# A nanobody against a transferrin-binding protein B-type barrel domain

A site that mixes exposed nonpolar side chains with polar and charged ones asks two things of a binder: to cover the greasy surface closely, and to supply hydrogen-bond partners wherever it displaces water from polar groups. That was the problem posed by this target, a gammaproteobacterial protein containing a transferrin-binding protein B C-lobe/N-lobe beta barrel domain. The site was made of loops, a short helix and parts of several strands.

Target sequence: MKIAQLSWISAAMLGLSSLAHAGFDGAISKEEHRQVGESQVWVPFIHSKGKAGIGSTGGKRVDFDGLTVFASQNGEVYTSGSDHNNSKYVFSQVAGQDIWFGEWSSGSSNGQANDRAVYYVGDDTGTTVPTSGSATYTVAGINNGATLAGQFTADFAAQKLNGSLSNSNLAIHLYNNNINAATAEFSGTAVANGLKIGQSQGHFFGADAAFLAGFAKFAGDSTLDTAFGGSKN

Starting nanobody (VHH): EVQLVESGGGLVQPGGSLRLSCTASGMISSIYAMGWYRQAPGNQRELAATILSNGRTFYADSVKGRFTISRDKNTVYLQMNSLKPEDTAVYYCHLYDYDLDRDDGEYWGQGTQVTVSS

Folding the sequences together gives this model.
């Protein structure tokens, strides 16, 4: 007895699910304390189910759109967690879409590498990725409560993503990240300040890869971990 | 164990006022939202008003401008003015004790009857 042939159920069903499903794609740099994914909590006027969300590991996820009701806002950056015991969230929305990126940190464990995480999560309904041409993206990032700005270039013919984002204290470069057009994922090498080698990963969202979100993480120094998101120019 | 005790219901004429109160007791970690739902006979329970931990308030359209919600620590109040027969319902206190660091619960009072009739 096998649940063996999910591929057989799924050729047409996966195609329909890919076009119309409420699927979510996301990742977090450390899963010890937090998880991202589809929101599971409904609170009238505040939280909705079926949206991009975050929660404690093993617990229920709330939508980021609902978290903005509690957050302070400076430009495109939301800060929440002074009202949430022992946690701080700093996050942004990509172009008004249900696509979010940011960081979590513990309020009580200053300076420890395990006390922070970076994440992205988005609704990938209707997402397609070209296999020809190229595009540039205006990109924003978040690192330790500070913002970064930059530009990425996606070469869809070569299936490579390159670019950089920076502020006065940190420069992150992505080198030849591989694009998987079938899964809309990208991954590869990130370098911080020309010296520290880490890993970048993320996902395109929307028709013709209109948006992206992801992060770079650095196993030797998680204070360099940076979340980012952007829109095609 | 969290318990919610409502008071302040009763019979009132149209145009009158009532003030409901609800006190939460027990092991409460983080009051995310407190509020009032109501249920008229034959109807589904609906939100009337809620107040968040940051003090923001939300009202159903049917009560906006007539009802005012407020909170003092673990007690939530609903000032109901200009009452109409359509406001006749059982009013339930609601507490959402939720903390993103842990998965806390949703709690309900036993309800208090409000009757608006001449």
């Amino acid at each position: 007895m096998k649940i063996a042939q999910l591929s057989w159920i799924s050729a047409a069903m996966l195609g329909l699910s890919s076009l119309a499903h409420a699927g979510f794609d996301g990742a977090i740099s450390k899963e010890e304390h937090r998880q991202v994914g589809e929101s599971q909590v409904w609170v009238p006027f505040i939280h909705s189910k079926g949206k991009a969300g975050i929660g404690s590991t093993g617990g229920k996820r709330v939508d980021f759109d609902g978290l903005t009701v509690f957050a302070s806002q400076n430009g495109e950056v939301y800060t929440s967690g002074s009202d949430h015991n022992n946690s701080k969230y700093v996050f942004s929305q990509v172009a008004g879409q249900d696509i979010w990126f940011g960081e979590w940190s513990s309020g009580s464990s200053n300076g420890q590498a395990n006390d922070r995480a970076v994440y992205y999560v988005g609704d990938d309904t209707g997402t397609t990725v070209p296999t020809s041409g190229s595009a540039t993206y205006t990109v924003a990032g978040i690192n330790n409560g500070a913002t970064l700005a930059g530009q990425f270039t996606a070469d869809f013919a070569a299936q490579k993503l390159n670019g950089s984002l920076s502020n006065s204290n940190l420069a992150i470069h992505l080198y030849n990240n591989n694009i998987n057009a079938a899964t809309a994922e990208f991954s590869g090498t990130a370098v911080a300040n020309g010296l520290k080698i880490g890993q970048s990963q993320g996902h395109f969202f929307g028709a013709d890869a209109a948006f992206l979100a992801g992060f770079a993480k650095f196993a030797g120094d998680s204070t360099l971990d940076t979340a980012f998101g952007g829109s095609k120019n | 164990e969290v318990q919610l005790v409502e008071s302040g219901g009763g019979l009132v004429q149209p145009g009158g006022s009532l003030r409901l109160s609800c006190t939460a007791s027990g092991m409460i970690s983080s009051i995310y939202a407190m509020g009032w739902y109501r249920q008229a006979p034959g109807n589904q329970r609906e939100l009337a008003a809620t107040i968040l931990s940051n003090g923001r308030t939300f009202y159903a359209d049917s009560v906006k401008g007539r009802f005012t919600i407020s909170r003092d620590k673990n007690t939530v109040y609903l000032q109901m003015n200009s009452l109409k027969p359509e406001d006749t319902a059982v009013y339930y206190c609601h507490l959402y004790d939720y903390d993103l660091d842990r998965d806390d619960g949703e709690y309900w009072g036993q309800g208090t009857q409000v009757t608006v009739s001449s």

Nothing was measured at the bench, and all structures and effects described here were computed predictions. Residues were numbered sequentially along each chain, not by an antibody scheme. A script chose the substitutions, and each mutant was built on and compared with the reference, meaning the best design up to that point.

## The nonpolar patch and its edges

In the starting model, the binder's framework residues Tyr37 and Leu47 lay on target Pro44, while CDR2 covered target Phe45, Ile46, Val69 and Phe70. Binder Tyr32 in CDR1 met target His47 and Phe70, and CDR3 reached target Val41 and Val62.

Changing binder Leu52 to Tyr, in CDR2, decreased predicted affinity. The leucine had rested against target Ile46 and Phe70, but the mutant could not be placed on the target with confidence. There were thus no new contacts to interpret, though a longer, rigid ring may have been too much for the space.

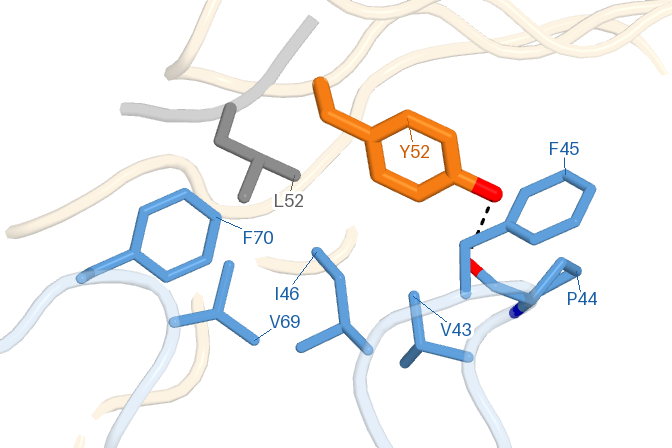
Binder Leu52 to Tyr near target Phe45, Ile46, Val69 and Phe70, with the old side chain in gray, the new one in orange and target residues in blue. In every panel, a dashed line is a polar contact in that particular model; the text goes by what most predictions agree on, which may be fewer bonds.

The pairing of Ile31 to Pro in CDR1 with Asp104 to Phe in CDR3 ranked better. Neither original residue had kept up a contact with the target. Pro31 now lay against target Phe70 and Ser82, and Phe104 against target Val41. The binder also shifted: Ser30 formed backbone hydrogen bonds with target Asp83 and Tyr98 reached target His47, while Tyr32 let go of His47 and largely of Phe70. Proline may have steadied its loop, and phenylalanine suits a valine neighbour better than a carboxylate does, but the credit could not be divided. Both substitutions entered the reference.

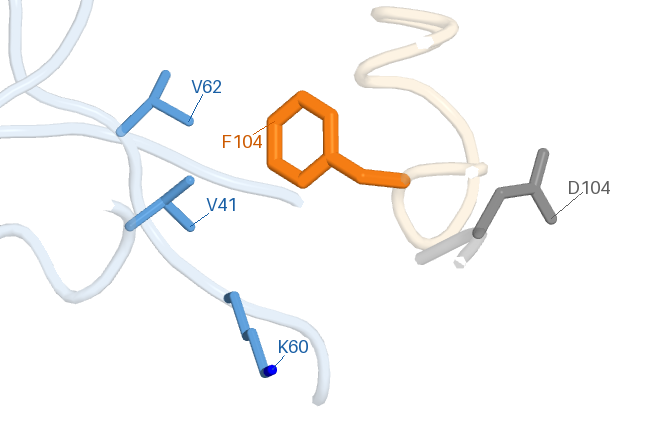
Binder Asp104 to Phe, shown with target Val41, Lys60 and Val62.

Binder Tyr32 to His was predicted to be neutral. The tyrosine had by now only grazed target Phe70, whereas histidine settled against it, and binder Tyr96 gained a hydrogen bond to target His47. In exchange, Ser30 lost its bonds to target Asp83 and Pro31 left Phe70. Gains and losses apparently cancelled, and Tyr32 stayed.

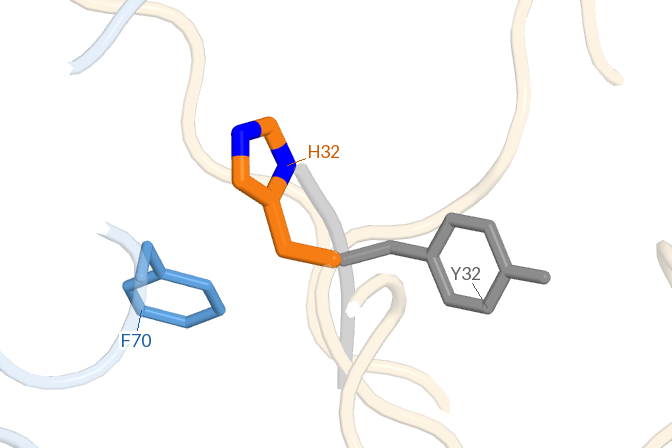
Binder Tyr32 to His beside target Phe70.

Replacing binder Pro31 with Met left the ranking about the same. Methionine found no lasting contact in place of proline's with target Phe70 and Ser82, and the Ser30 bonds to target Asp83 disappeared. However, binder Tyr32 recovered its hold on target His47 and Phe70, suggesting that CDR1 had an alternative arrangement of similar merit. Pro31 was kept.

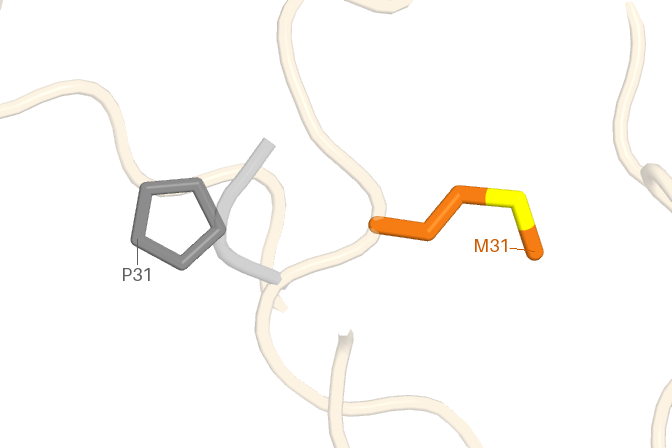
Binder Pro31 to Met, with the old binder laid onto the new pose and no target residue near enough to be drawn.

For Tyr96 to Thr in CDR3, the predicted effect was negative. Both side chains touched target Val43, so the visible differences lay elsewhere. Binder Leu47 came off target Pro44 and Ser30 lost target Asp83, although Thr50, Asn54 and Leu100 picked up contacts. The large ring may have helped seat the binder in a way that the short threonine could not, and it was retained.

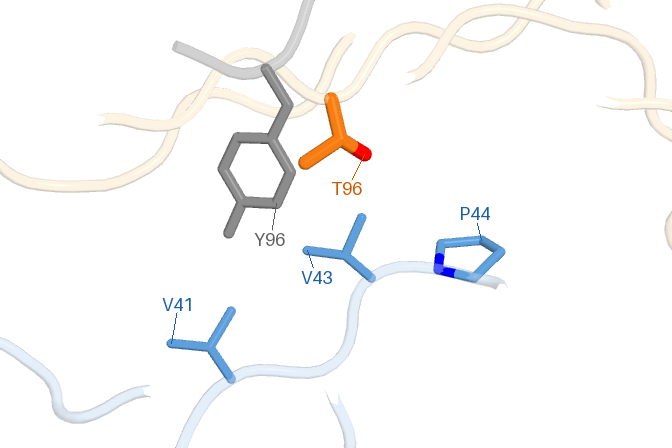
Binder Tyr96 to Thr, shown with target Val41, Val43 and Pro44.

## The polar loops facing CDR1 and CDR3

With binder Ser30 changed to Arg, predicted affinity increased. Serine had bonded to target Asp83 through its backbone. Arginine preserved that bonding, added a backbone hydrogen bond to target Ser82, and laid its side chain against Asp83 to form a salt bridge. A long, positively charged side chain was a natural match for this carboxylate and probably reinforced the backbone pairing. This mutant became the reference.

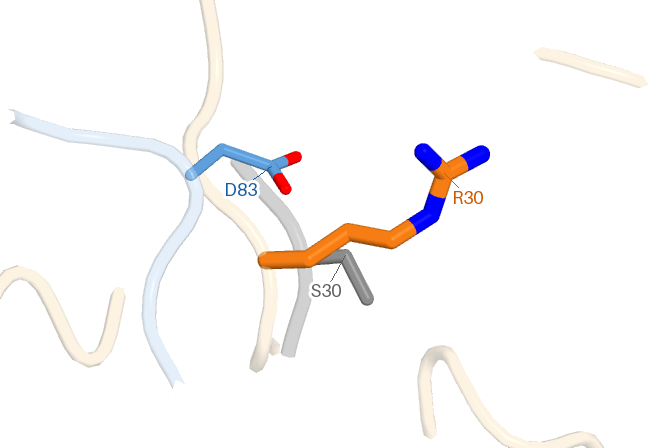
Binder Ser30 to Arg next to target Asp83.

Asp103 to Ser, in CDR3, ranked worse. Aspartate had only skimmed target Ser56, Gly59 and Lys60, and serine was just as loosely engaged. Over in CDR1, Arg30 lost its backbone bonds to target Ser82 and Asp83 as Tyr32 returned to target His47 and Phe70. A weak attraction to Lys60 might have been lost, but the local contacts did not explain the result. Asp103 remained.

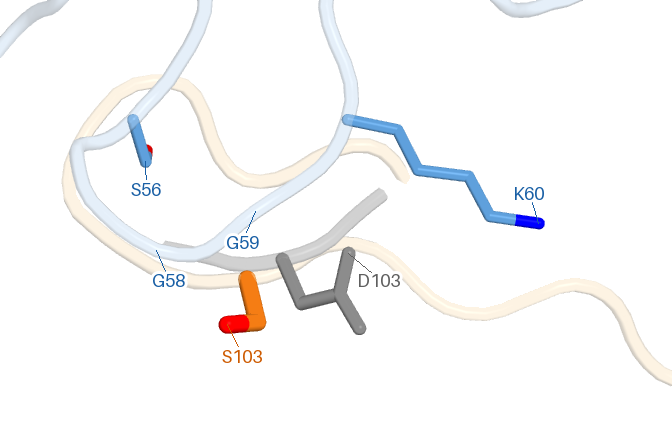
Binder Asp103 to Ser near target Ser56, Gly58, Gly59 and Lys60.

## The CDR2 face

A mutant combining Leu52 to Lys and Phe58 to Ile showed a large decrease in predicted affinity. In the reference, Leu52 covered target Ile46, Val69 and Phe70, and Phe58 covered target Phe45 and Val69. The mutant yielded no reliable binding pose. Burying a charge among nonpolar groups is costly, and isoleucine offers less surface than phenylalanine, so either substitution or both could have been responsible. Neither was kept.

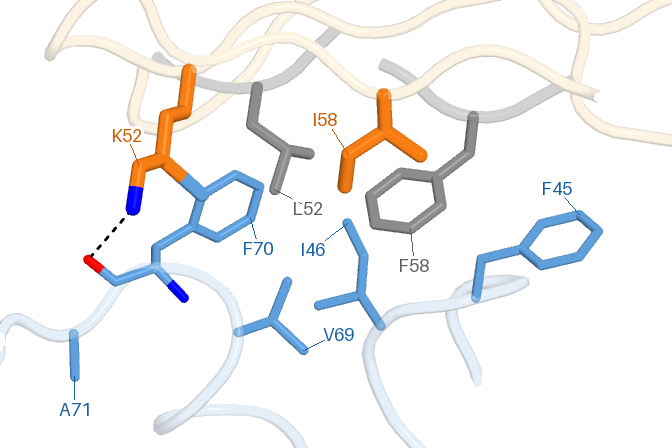
Binder Leu52 to Lys and Phe58 to Ile, shown with target Phe45, Ile46, Val69 and Phe70.

Leu52 to Trp alone was predicted to be strongly deleterious. Leucine's fit against target Ile46, Val69 and Phe70 again gave way to an uncertain placement of the binder. Since tryptophan is hydrophobic too, the results at this position suggested that size and shape mattered as well as polarity. Leu52 stayed.

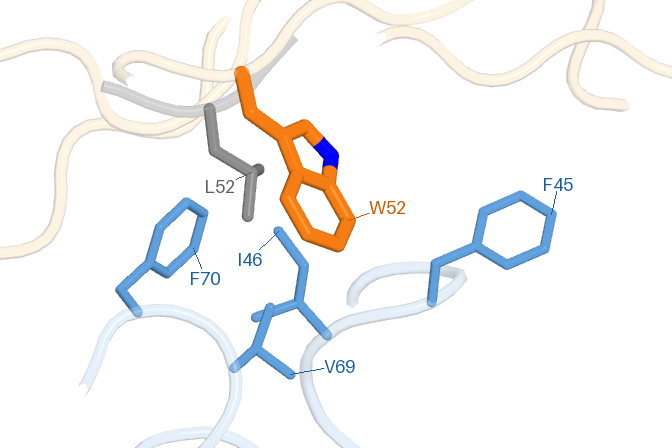
Binder Leu52 to Trp near target Phe45, Ile46, Val69 and Phe70.

Binder Tyr59 to Phe was predicted to be harmful. The substitution removed only a hydroxyl, and both rings made no more than glancing contact with target Phe45. Even so, Arg30 lost its backbone bonds to target Ser82 and Asp83, while Tyr32 regained target His47 and Phe70. Nothing at position 59 accounted for this distant change, and the tyrosine was retained.

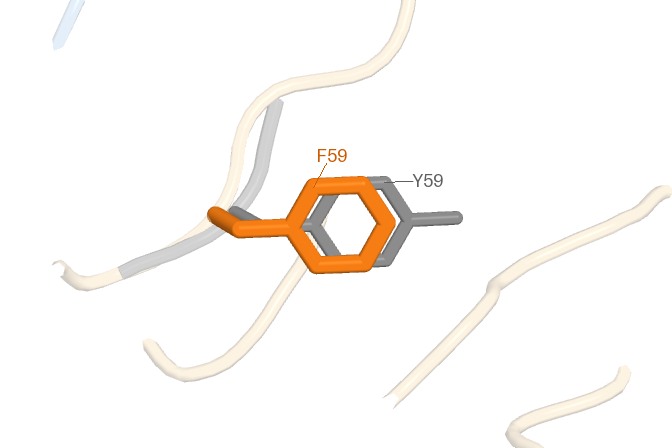
Binder Tyr59 to Phe, with no target residue near enough to be drawn.

## Around the target's Val69 and Phe70

Predicted affinity decreased when binder Pro31 was changed to Gln. Glutamine still touched target Phe70 but not Ser82, and neighbouring Arg30 lost its bond to Ser82 and its backbone-to-backbone pairing with target Asp83. As with methionine, removing proline's ring may have loosened the loop, this time without a compensating gain from Tyr32. Pro31 remained in the reference.

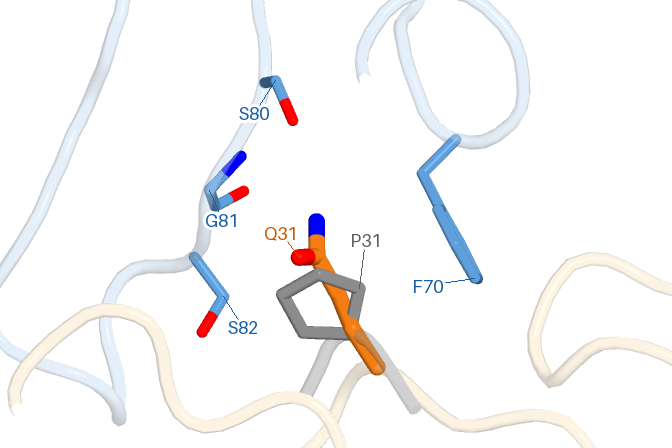
Binder Pro31 to Gln, shown with target Phe70, Gly81 and Ser82.

Binder Tyr98 to Leu, in CDR3, ranked far better. Tyrosine had lain against target His47 and Phe70, and leucine kept only Phe70. Next door, binder Asp99 went from resting on target His84 to hydrogen-bonding with its backbone and with target Ser82. The bond from binder Arg30 to Ser82 and the contact of binder Tyr96 with target Val41 were given up. The smaller side chain plausibly let CDR3 settle so that Asp99 could reach polar partners, while still giving Phe70 a nonpolar neighbour. Leu98 was carried forward into the reference.

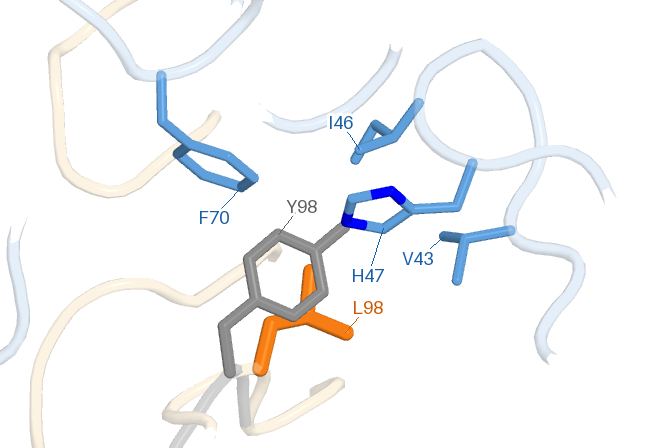
Binder Tyr98 to Leu among target Val43, Ile46, His47 and Phe70.

Exchanging Arg56 for Lys in CDR2 was predicted to be harmless, though it brought no gain. Each residue leaned on target Val69 and hydrogen-bonded to its backbone. A long aliphatic stem ending in a positively charged donor seemed sufficient here, and Arg56 was left in place.

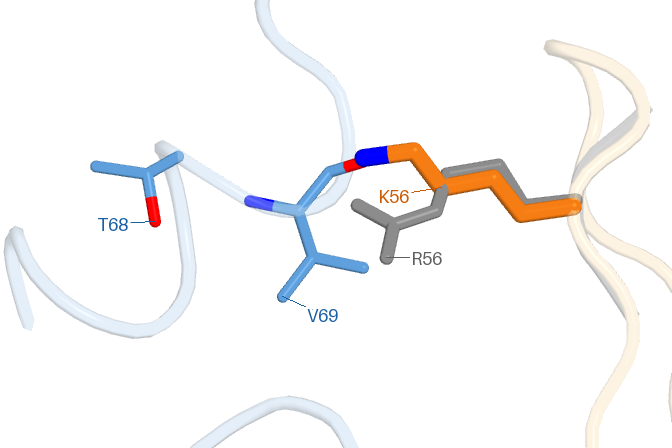
Binder Arg56 to Lys beside target Thr68 and Val69.

Arg30 to Lys together with Pro31 to Asn had a strongly negative predicted effect. Lys30 touched target Ser82 and Asp83 and kept a backbone hydrogen bond to Asp83, but lacked the salt bridge and the backbone-to-backbone pairing. Asn31 stayed on target Phe70 and bonded to the backbone of target Gly81. Binder Arg56 and Phe58 both lost target Val69, and new contacts from Leu98 and Phe104 apparently did not compensate. Keeping the positive charge was therefore not enough in this pair, although neither substitution could be blamed alone. Both were dropped.

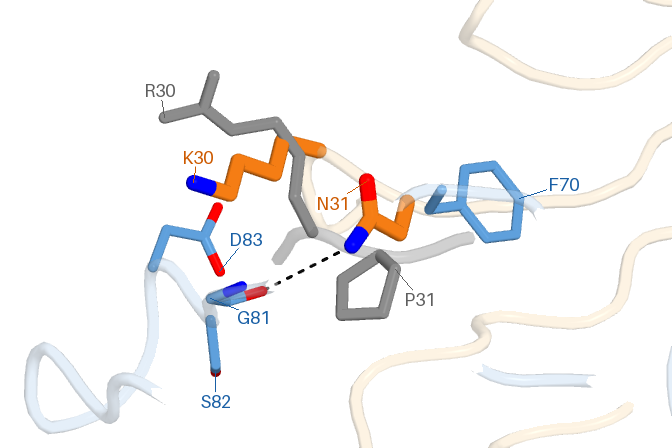
Binder Arg30 to Lys and Pro31 to Asn, shown with target Phe70, Gly81, Ser82 and Asp83.

The combination of Arg30 to Ser and Asn54 to Glu ranked far worse. Ser30 held the backbone pairing with target Asp83 but could not form the salt bridge. In CDR2, Asn54 had hydrogen-bonded to the backbone of target Val69 and rested on Phe70, whereas glutamate merely brushed Val69, perhaps because a carboxylate cannot donate to a backbone carbonyl. Binder Asp99 and Asp101 also lost contact with target His84. Serine had already ranked below arginine at position 30, so the share due to Glu54 was uncertain. The reference was unchanged.

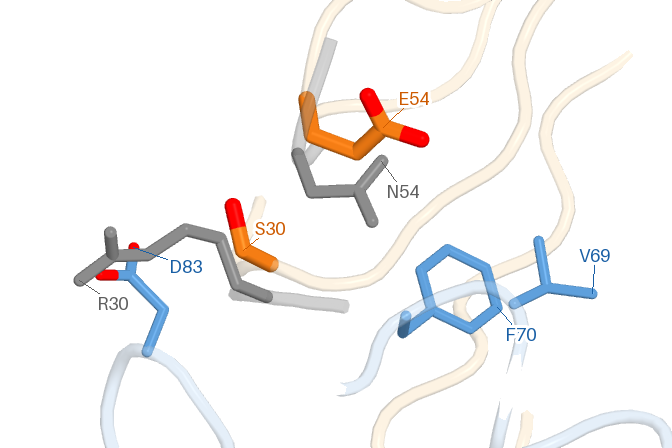
Binder Arg30 to Ser and Asn54 to Glu near target Val69, Phe70 and Asp83.

## The interface as a whole

The best design overall was the Tyr98 to Leu mutant, which also carried Ser30 to Arg, Ile31 to Pro and Asp104 to Phe. It ranked far better than the starting nanobody, and its interface was modelled with confidence.

Final sequence: EVQLVESGGGLVQPGGSLRLSCTASGMISRPYAMGWYRQAPGNQRELAATILSNGRTFYADSVKGRFTISRDKNTVYLQMNSLKPEDTAVYYCHLYDLDLDRDFGEYWGQGTQVTVSS

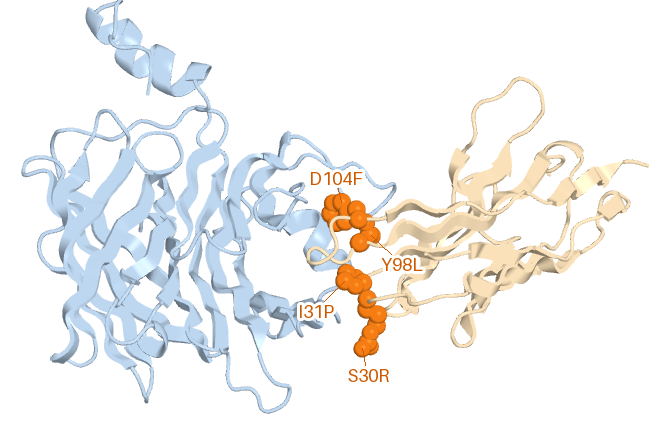
The final complex, with the target in pale blue, the binder in pale orange and the side chains that differ from the start as orange spheres.

The predictions favored close nonpolar cover for the target's Pro44, Phe45, Ile46, Val69 and Phe70, supplied by binder Leu47, Leu52, Phe58 and Leu98. Leucine was preferred to the aromatic rings tried at both 52 and 98. Elsewhere rings fitted: binder Tyr96 outranked threonine against target Val43, and Phe104, never tested alone, covered target Val41, Lys60 and Val62.

Around that core, the models favored well-placed polar partners. Binder Arg30 paired with target Asp83, with a compact Pro31 beside it, although methionine at 31 was tolerated in an earlier reference. The backbone of target Val69 took hydrogen bonds from binder Asn54 and from either Arg or Lys at 56. In CDR3, Asp99 bonded to target Ser82 and His84, Leu100 lay on target Val62 and Tyr89, and Asp101 formed a salt bridge with target Arg34, though none of these binder residues was varied.

The predictions argued against bulky rings at binder position 52, glutamine at 31, serine at 103 and phenylalanine at 59, the last two for unclear reasons. Lysine at 52 or 30, isoleucine at 58, asparagine at 31 and glutamate at 54 were disfavored only as members of pairs. Overall, they favored a binder that filled the patch around Phe70 without crowding it and kept both CDR1 and CDR3 bonded to the target's Ser82 to His84 stretch.